# A nanobody interface with a bacterial DUF480 domain-containing protein

The target, a bacterial DUF480 domain-containing protein: KFAHRFCNTEFGNLQLTEQQRAIICLMLLRGPQTPGELRTRSNRLAEFNNVTEVESALNALISAEHVIKHPREPGKRESRYSHLFADPQSAI

The starting nanobody, numbered sequentially rather than by an antibody scheme: QVQLVESGGGLVQAGGSLRLSCAASGRDFSLILMGWFRQAPGKERDIVAAIWWDGGPPYYADSVKGRFTISRDNAKNTVYLQMNSLKPEDTAVYYCNALYGDYDTGRLYYSWGQGTQVTVSS

Folding the sequences together gives this model.
Amino acid sequence: KFAHRFCNTEFGNLQLTEQQRAIICLMLLRGPQTPGELRTRSNRLAEFNNVTEVESALNALISAEHVIKHPREPGKRESRYSHLFADPQSAI
Amino acid sequence: QVQLVESGGGLVQAGGSLRLSCAASGRDFSLILMGWFRQAPGKERDIVAAIWWDGGPPYYADSVKGRFTISRDNAKNTVYLQMNSLKPEDTAVYYCNALYGDYDTGRLYYSWGQGTQVTVSS
């Protein structure tokens, strides 16, 4: 049985940087987004010097299996990313 | 599973105030992030505010910044939204949501409450 009460260690490597927390917050609140949208919308949550820093934070979240990258849609410049957290109403 | 119960909605005149509460309850869980969304008639659900359970600066939508304040009471697993200087355009159903960890399954979940109506009259 799961004996730990909370925190990043108990839920895998959910030790999140300030940049990663901003991304998770925005995805939970606004759904799937591009790196450009995340950078623009993160102004008050975290600082990203360029889109590459957003992509680095997304890659870390992908490696931790919290985020997935969707295929780029035709006519779009960037791919969308979304979170992988379960919905207890529809998840098994 | 965690249940989220919103309260504090109602009818108020423009310029007035309301305070919303959302209590999370369940077995063997930890809150990570809680927030408020709203859905006005004919519109999609949109963000209002969010707060991380371990601290850090809250997030606010531009349309409510300076008027609304989100806060938390960790001992009660409850988030609050203080809404001041209300305008008719704030009329919506307000939904609480939460990201939480479930110690029985070891998984992270993102869940919604049932909503509470806020109506701001002219």
């Amino acid at each position: 049985k799961f004996a730990h009460r909370f925190c990043n260690t108990e839920f895998g490597n959910l030790q999140l940087t300030e940049q990663q927390r901003a991304i998770i917050c925005l995805m939970l609140l606004r759904g799937p987004q591009t790196p450009g949208e995340l950078r623009t919308r993160s102004n008050r949550l975290a600082e990203f010097n360029n889109v590459t820093e957003v992509e680095s934070a997304l890659n870390a979240l992908i490696s931790a299996e919290h985020v997935i990258k969707h295929p780029r849609e035709p006519g779009k410049r960037e791919s969308r990313y979304s979170h992988l957290f379960a919905d207890p109403q529809s998840a098994i | 599973q965690v249940q989220l119960v919103e309260s504090g909605g109602g009818l108020v005149q423009a310029g007035g105030s309301l305070r919303l509460s959302c209590a999370a309850s369940g077995r063997d869980f930890s809150l990570i992030l809680m927030g408020w969304f709203r859905q006005a008639p004919g519109k999609e659900r949109d963000i209002v505010a969010a707060i991380w359970w371990d601290g850090g600066p809250p997030y606010y939508a531009d349309s409510v910044k300076g008027r609304f304040t989100i806060s938390r009471d960790n001992a009660k697993n409850t988030v609050y939204l203080q809404m001041n200087s209300l305008k008719p355009e704030d009329t919506a159903v307000y939904y609480c949501n939460a990201l939480y960890g479930d110690y029985d399954t070891g998984r992270l979940y993102y869940s919604w409450g049932q909503g509470t109506q806020v109506t701001v009259s002219s």

All structures here were predicted, and every effect comes from comparing computed interfaces rather than from measurement.

## CDR1 and CDR2

The first mutant, L33K, replaced a CDR1 leucine that rested against target C25. Predicted binding dropped, and the starting design remained the running best. No reliable pose emerged, so the lysine's contacts were unknown. Burying a charge beside a nonpolar stretch of target helix was probably costly.

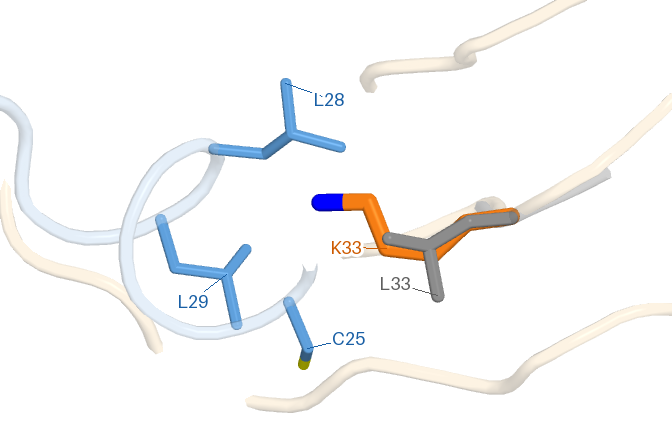
L33K laid onto the earlier design's pose near target C25, L28 and L29, with the old side chain gray, the new one orange and target residues blue. Throughout, dashed lines are the polar contacts of just the one model drawn; the description keeps to bonds found in a majority of the models.

P57I changed a CDR2 proline that had no persistent contact with the target. Modeling suggested that the binder retained its affinity, and the mutation was not kept. Isoleucine found no steady partner either, so its hydrophobic surface apparently went unused.

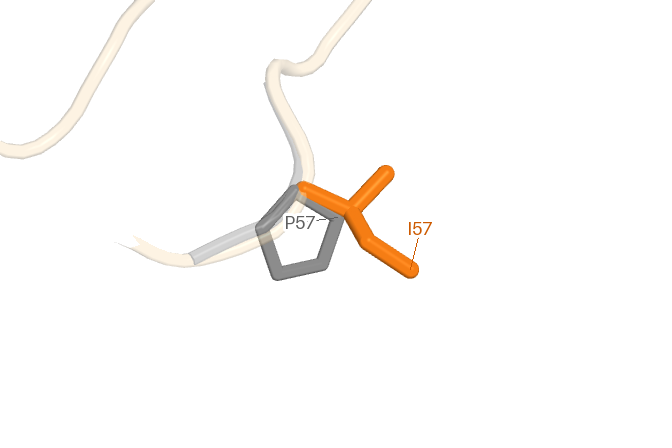
P57I, with the old binder laid onto the new pose and no target residue close enough to draw.

## CDR3 along the target's loops

Y103F removed the hydroxyl from a CDR3 tyrosine that lay against target F6, E10 and F11. With it in place, the binder matched the running best in the prediction. Phenylalanine kept only the F6 contact, suggesting that the others contributed little.

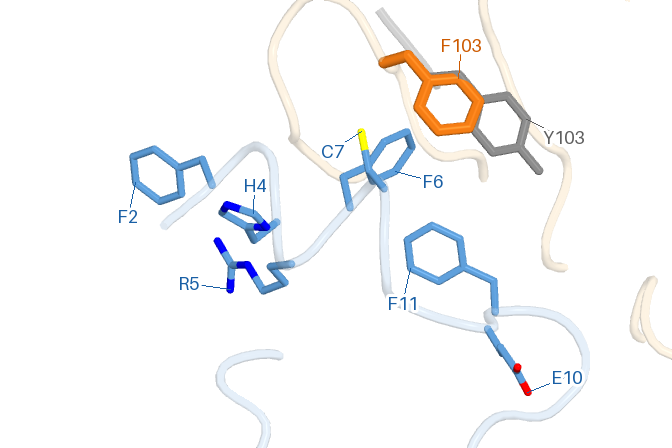
Y103F beside target F6, E10 and F11.

Y103I exchanged the same tyrosine for a branched aliphatic residue. Binding held steady, per the model. Isoleucine also met F6, so an aromatic ring seemed unnecessary. Elsewhere, binder D62 formed a salt bridge with target R44, without evident benefit.

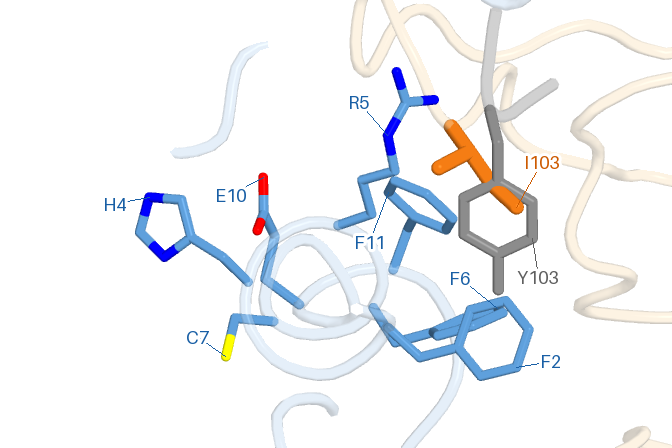
Y103I beside target F6, E10 and F11.

Y103W offered that patch a larger ring system. Modeled affinity was again about unchanged. Tryptophan only grazed target H4 and C7, and the D62 salt bridge reappeared. Position 103 looked like a permissive edge of the interface, and its tyrosine stayed.

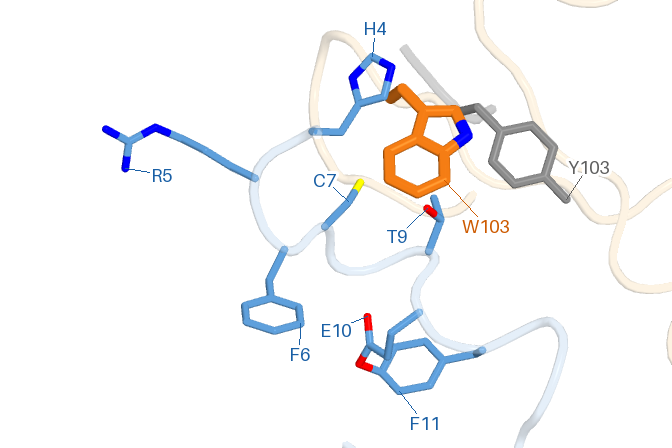
Y103W near target H4, F6, C7 and F11.

S30D+Y110F altered a CDR1 serine that brushed target F6 and a CDR3 tyrosine that touched target L28, H83 and F85. The mutant was predicted to match the running best and was set aside. D30 had no lasting contact, while F110 kept L28 and the position's backbone hydrogen bond to target A86. The tyrosine hydroxyl appeared dispensable, at least in this pairing.

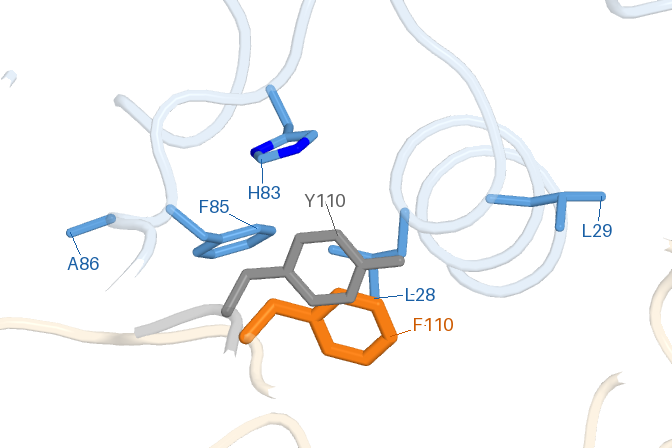
Y110F among target L28, H83, F85 and A86.

## The CDR2 rim and the F85–P88 segment

G55E added an acidic side chain where a CDR2 glycine skimmed target R21. Predicted binding held steady, and the glycine was retained. Glutamate hardly reached the arginine and made no salt bridge, so a nearby opposite charge was apparently not enough.

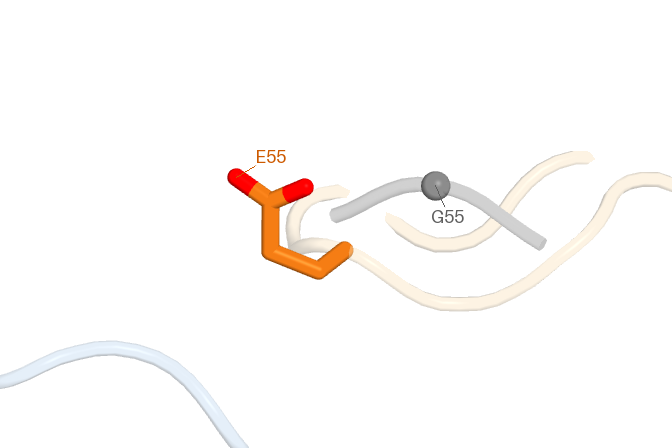
G55E, with no target residue close enough to draw.

L108I rearranged a CDR3 leucine that contacted target F11 and F85 and hydrogen-bonded to A86, backbone to backbone. Modeling suggested no real change in affinity, so leucine stayed. Isoleucine preserved these interactions and added F6, while binder I47 met target C25. The two isomers probably buried a similar amount of surface.

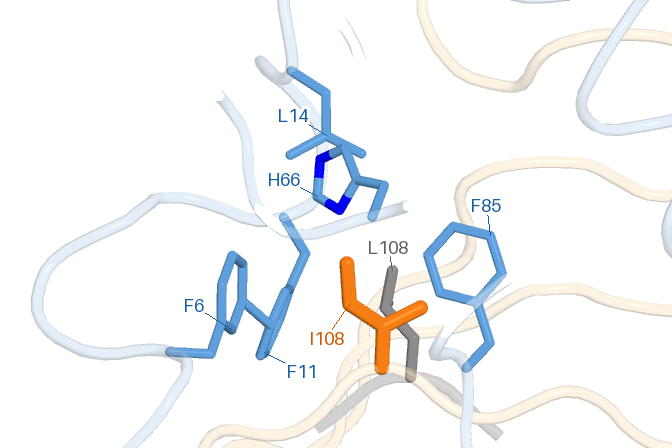
L108I among target F6, F11 and F85.

Y109W enlarged the next CDR3 residue, which lay over target A86 and P88. The mutant performed like the running best in the model and was not adopted. Tryptophan extended the contact to D87, but extra bulk along this loop seemed to earn little.

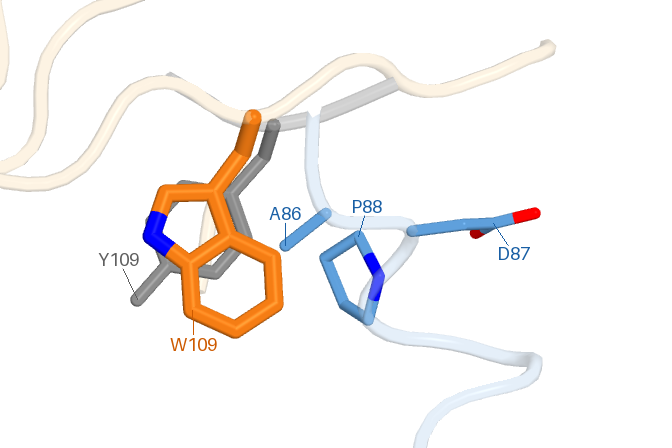
Y109W alongside target A86, D87 and P88.

L108W returned to the leucine beside target F11 and F85. Predicted binding rose, and this mutant became the running best. Tryptophan kept F85 and the A86 hydrogen bond, gave up F11, and reached target L14 and H66. Its broad indole probably filled space that neither leucine nor isoleucine could span.

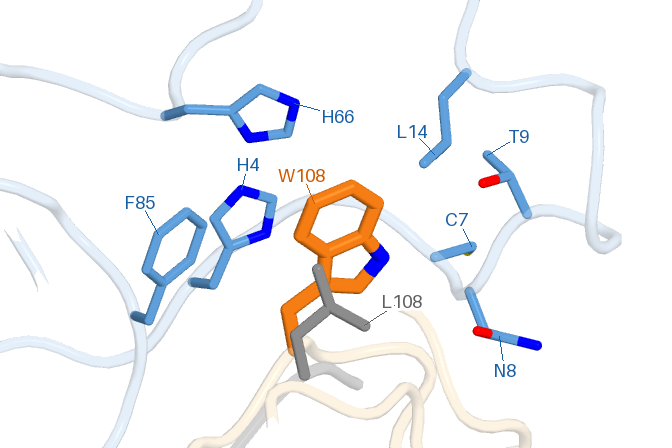
L108W among target L14, H66 and F85.

## CDR1 and CDR2 near R21

W52F, made on the L108W design, shrank a CDR2 ring that sat against target L16, R21, I24 and C25. Modeling suggested that the binder gained affinity, and the mutation was carried forward. Phenylalanine kept the same partners, and binder L33 now reached target L28. The smaller ring may have let the binder settle more closely against the helix.

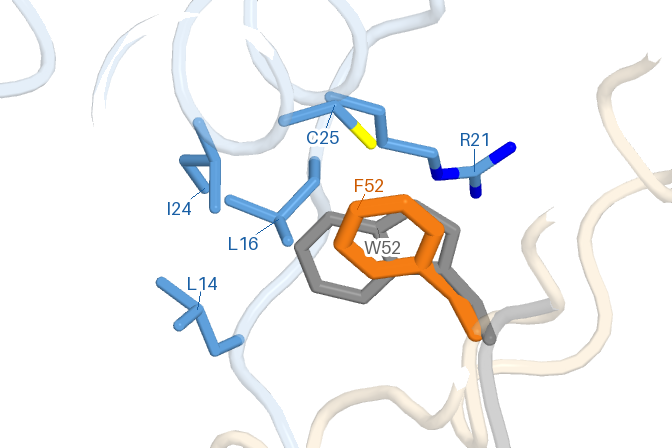
W52F against target L16, R21, I24 and C25.

L31G removed a CDR1 side chain that made no regular contact with the target. The mutant fell far below the running best in the prediction and was discarded. It could not be placed on the target with confidence. Lost contacts did not explain this; leucine may have supported the loop's shape, which a flexible glycine could loosen.

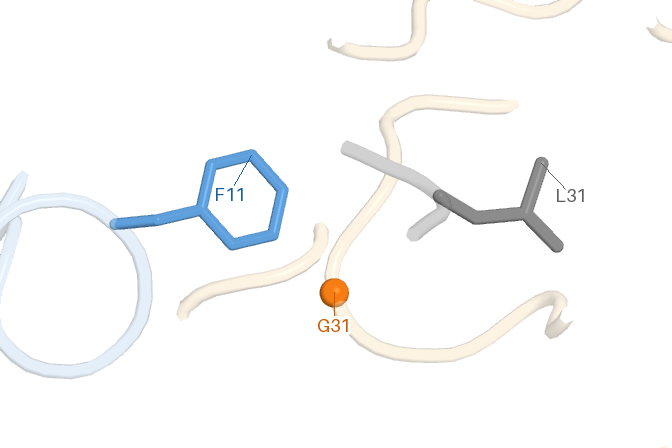
L31G laid onto the earlier design's pose, near target F11.

Y59M+Y109T replaced two tyrosines. In CDR2, Y59 touched target E18, R21, A22 and L45 and hydrogen-bonded to the E18 backbone, while Y109 covered target A86 and P88. Binding rose, per the model, and both mutations entered the running best. M59 kept R21, A22 and L45 but lost E18, and T109 touched A86. Binder R107 gained contact with A86, while F52 lost target I24. Flexible methionine may have suited the helix surface, but the contacts did not clearly explain the gain, and neither mutation was tested alone.

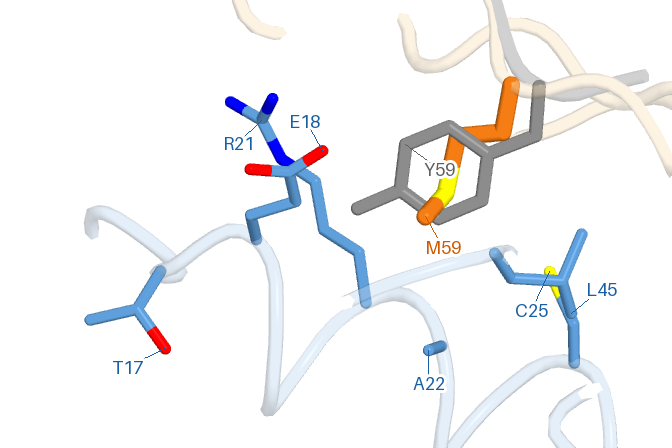
Y59M beside target E18, R21, A22 and L45.

## Around C25, L28 and F85

Y110E put an acid in place of the tyrosine, which by now contacted target L28, H83 and F85 through P88, and still hydrogen-bonded to A86. Modeling suggested a large loss of affinity, and the mutant was dropped. No trustworthy complex was obtained. A carboxylate between L28 and F85 would probably have shed water with little compensation.

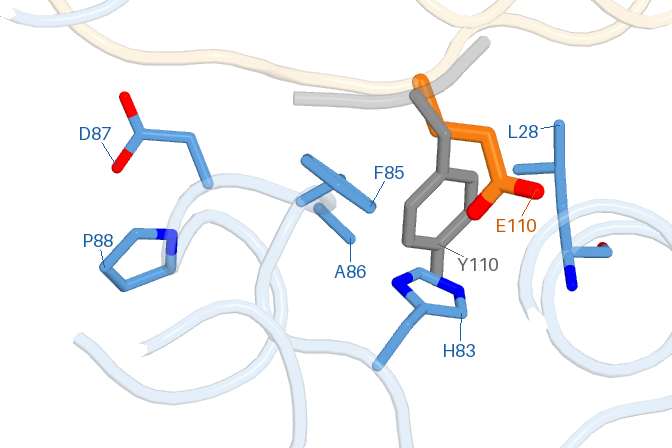
Y110E near target L28, H83, F85 and A86.

A50I enlarged a CDR2 alanine that only just reached target C25. With it in place, the binder underperformed the running best in the prediction, so alanine stayed. Isoleucine made fuller contact with C25, yet its bulk may have crowded its neighbors or held the surfaces apart.

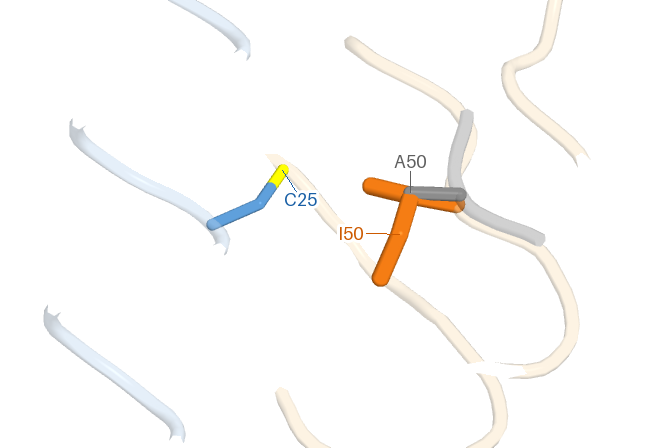
A50I facing target C25.

R107F+Y110K changed two CDR3 residues. R107 hydrogen-bonded to the backbone of target L84 and touched A86, while Y110 occupied the site by L28 and F85. Predicted binding dropped sharply, and neither mutation was kept. The model gave no dependable pose. A charge at 110 was a plausible cause, as with glutamate, but losing the arginine's hydrogen bond could also have mattered.

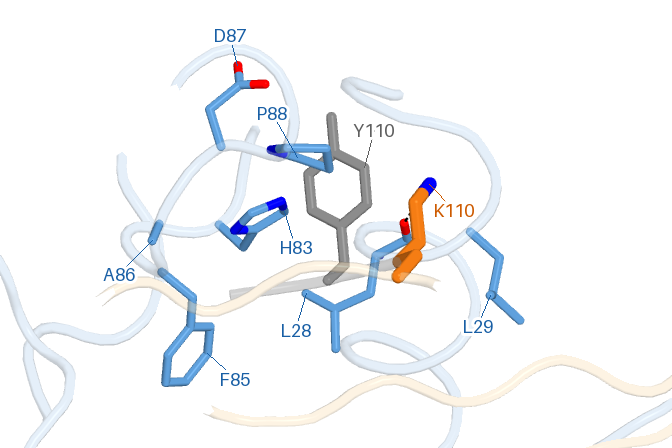
Y110K near target L28, H83, F85 and A86.

Y110I gave the same site beside target L28 and F85 a compact hydrocarbon in place of tyrosine. Modeling suggested a gain in affinity, and the mutant became the running best. Isoleucine kept L28, F85 and the A86 hydrogen bond but let go of the remaining partners. Binder D62 gained a backbone hydrogen bond with target N43. Taken together, the variants at 110 implied that a snug nonpolar fit mattered more than reach.

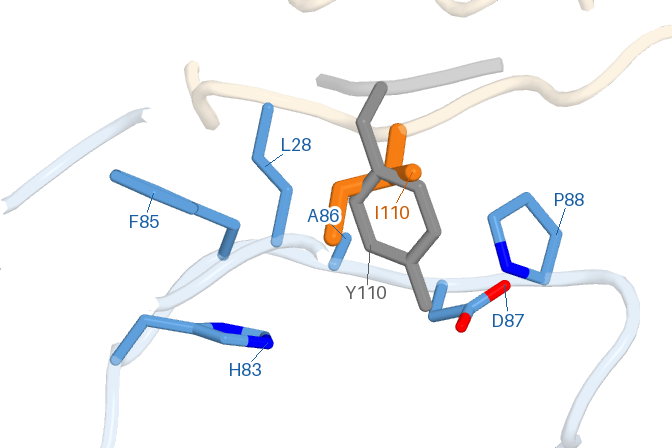
Y110I among target L28, F85 and A86.

## The assembled interface

The best design overall carried W52F+Y59M+L108W+Y109T+Y110I. It had a confidently modeled interface and was predicted to bind far better than the starting nanobody.

Its sequence: QVQLVESGGGLVQAGGSLRLSCAASGRDFSLILMGWFRQAPGKERDIVAAIFWDGGPPMYADSVKGRFTISRDNAKNTVYLQMNSLKPEDTAVYYCNALYGDYDTGRWTISWGQGTQVTVSS

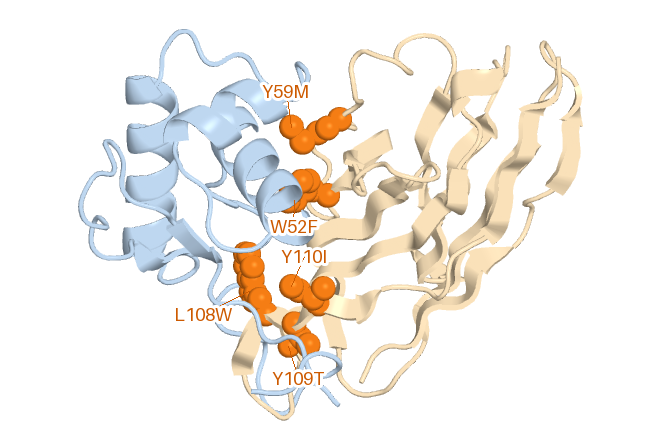
The final complex, with the target pale blue, the binder pale orange and side chains that differ from the start as orange spheres.

## What the target wants from a binder

The predictions favor nonpolar coverage of two neighboring regions. At the target's F85–A86 segment, they favor a large aromatic at binder position 108 and a compact hydrophobe at 110, both hydrogen-bonded through their backbones to A86. Binder L99 adds contact with F85, and R107 bonds to the L84 backbone. Along the target surface from R21 to L29, they favor phenylalanine over tryptophan at binder position 52, leucine over lysine at 33 and a small residue at 50. M59 and T109 are supported only as a pair.

Binder framework residues F37, R45 and I47 extend this coverage in the final model. Salt bridges join binder D54 to target R21 and binder E44 to target R30, though none of these residues was varied.

The predictions argue against charge at binder positions 33 and 110, added bulk at 50 and glycine at 31. Positions 55, 57 and 103 tolerated the substitutions tried, with no predicted gain.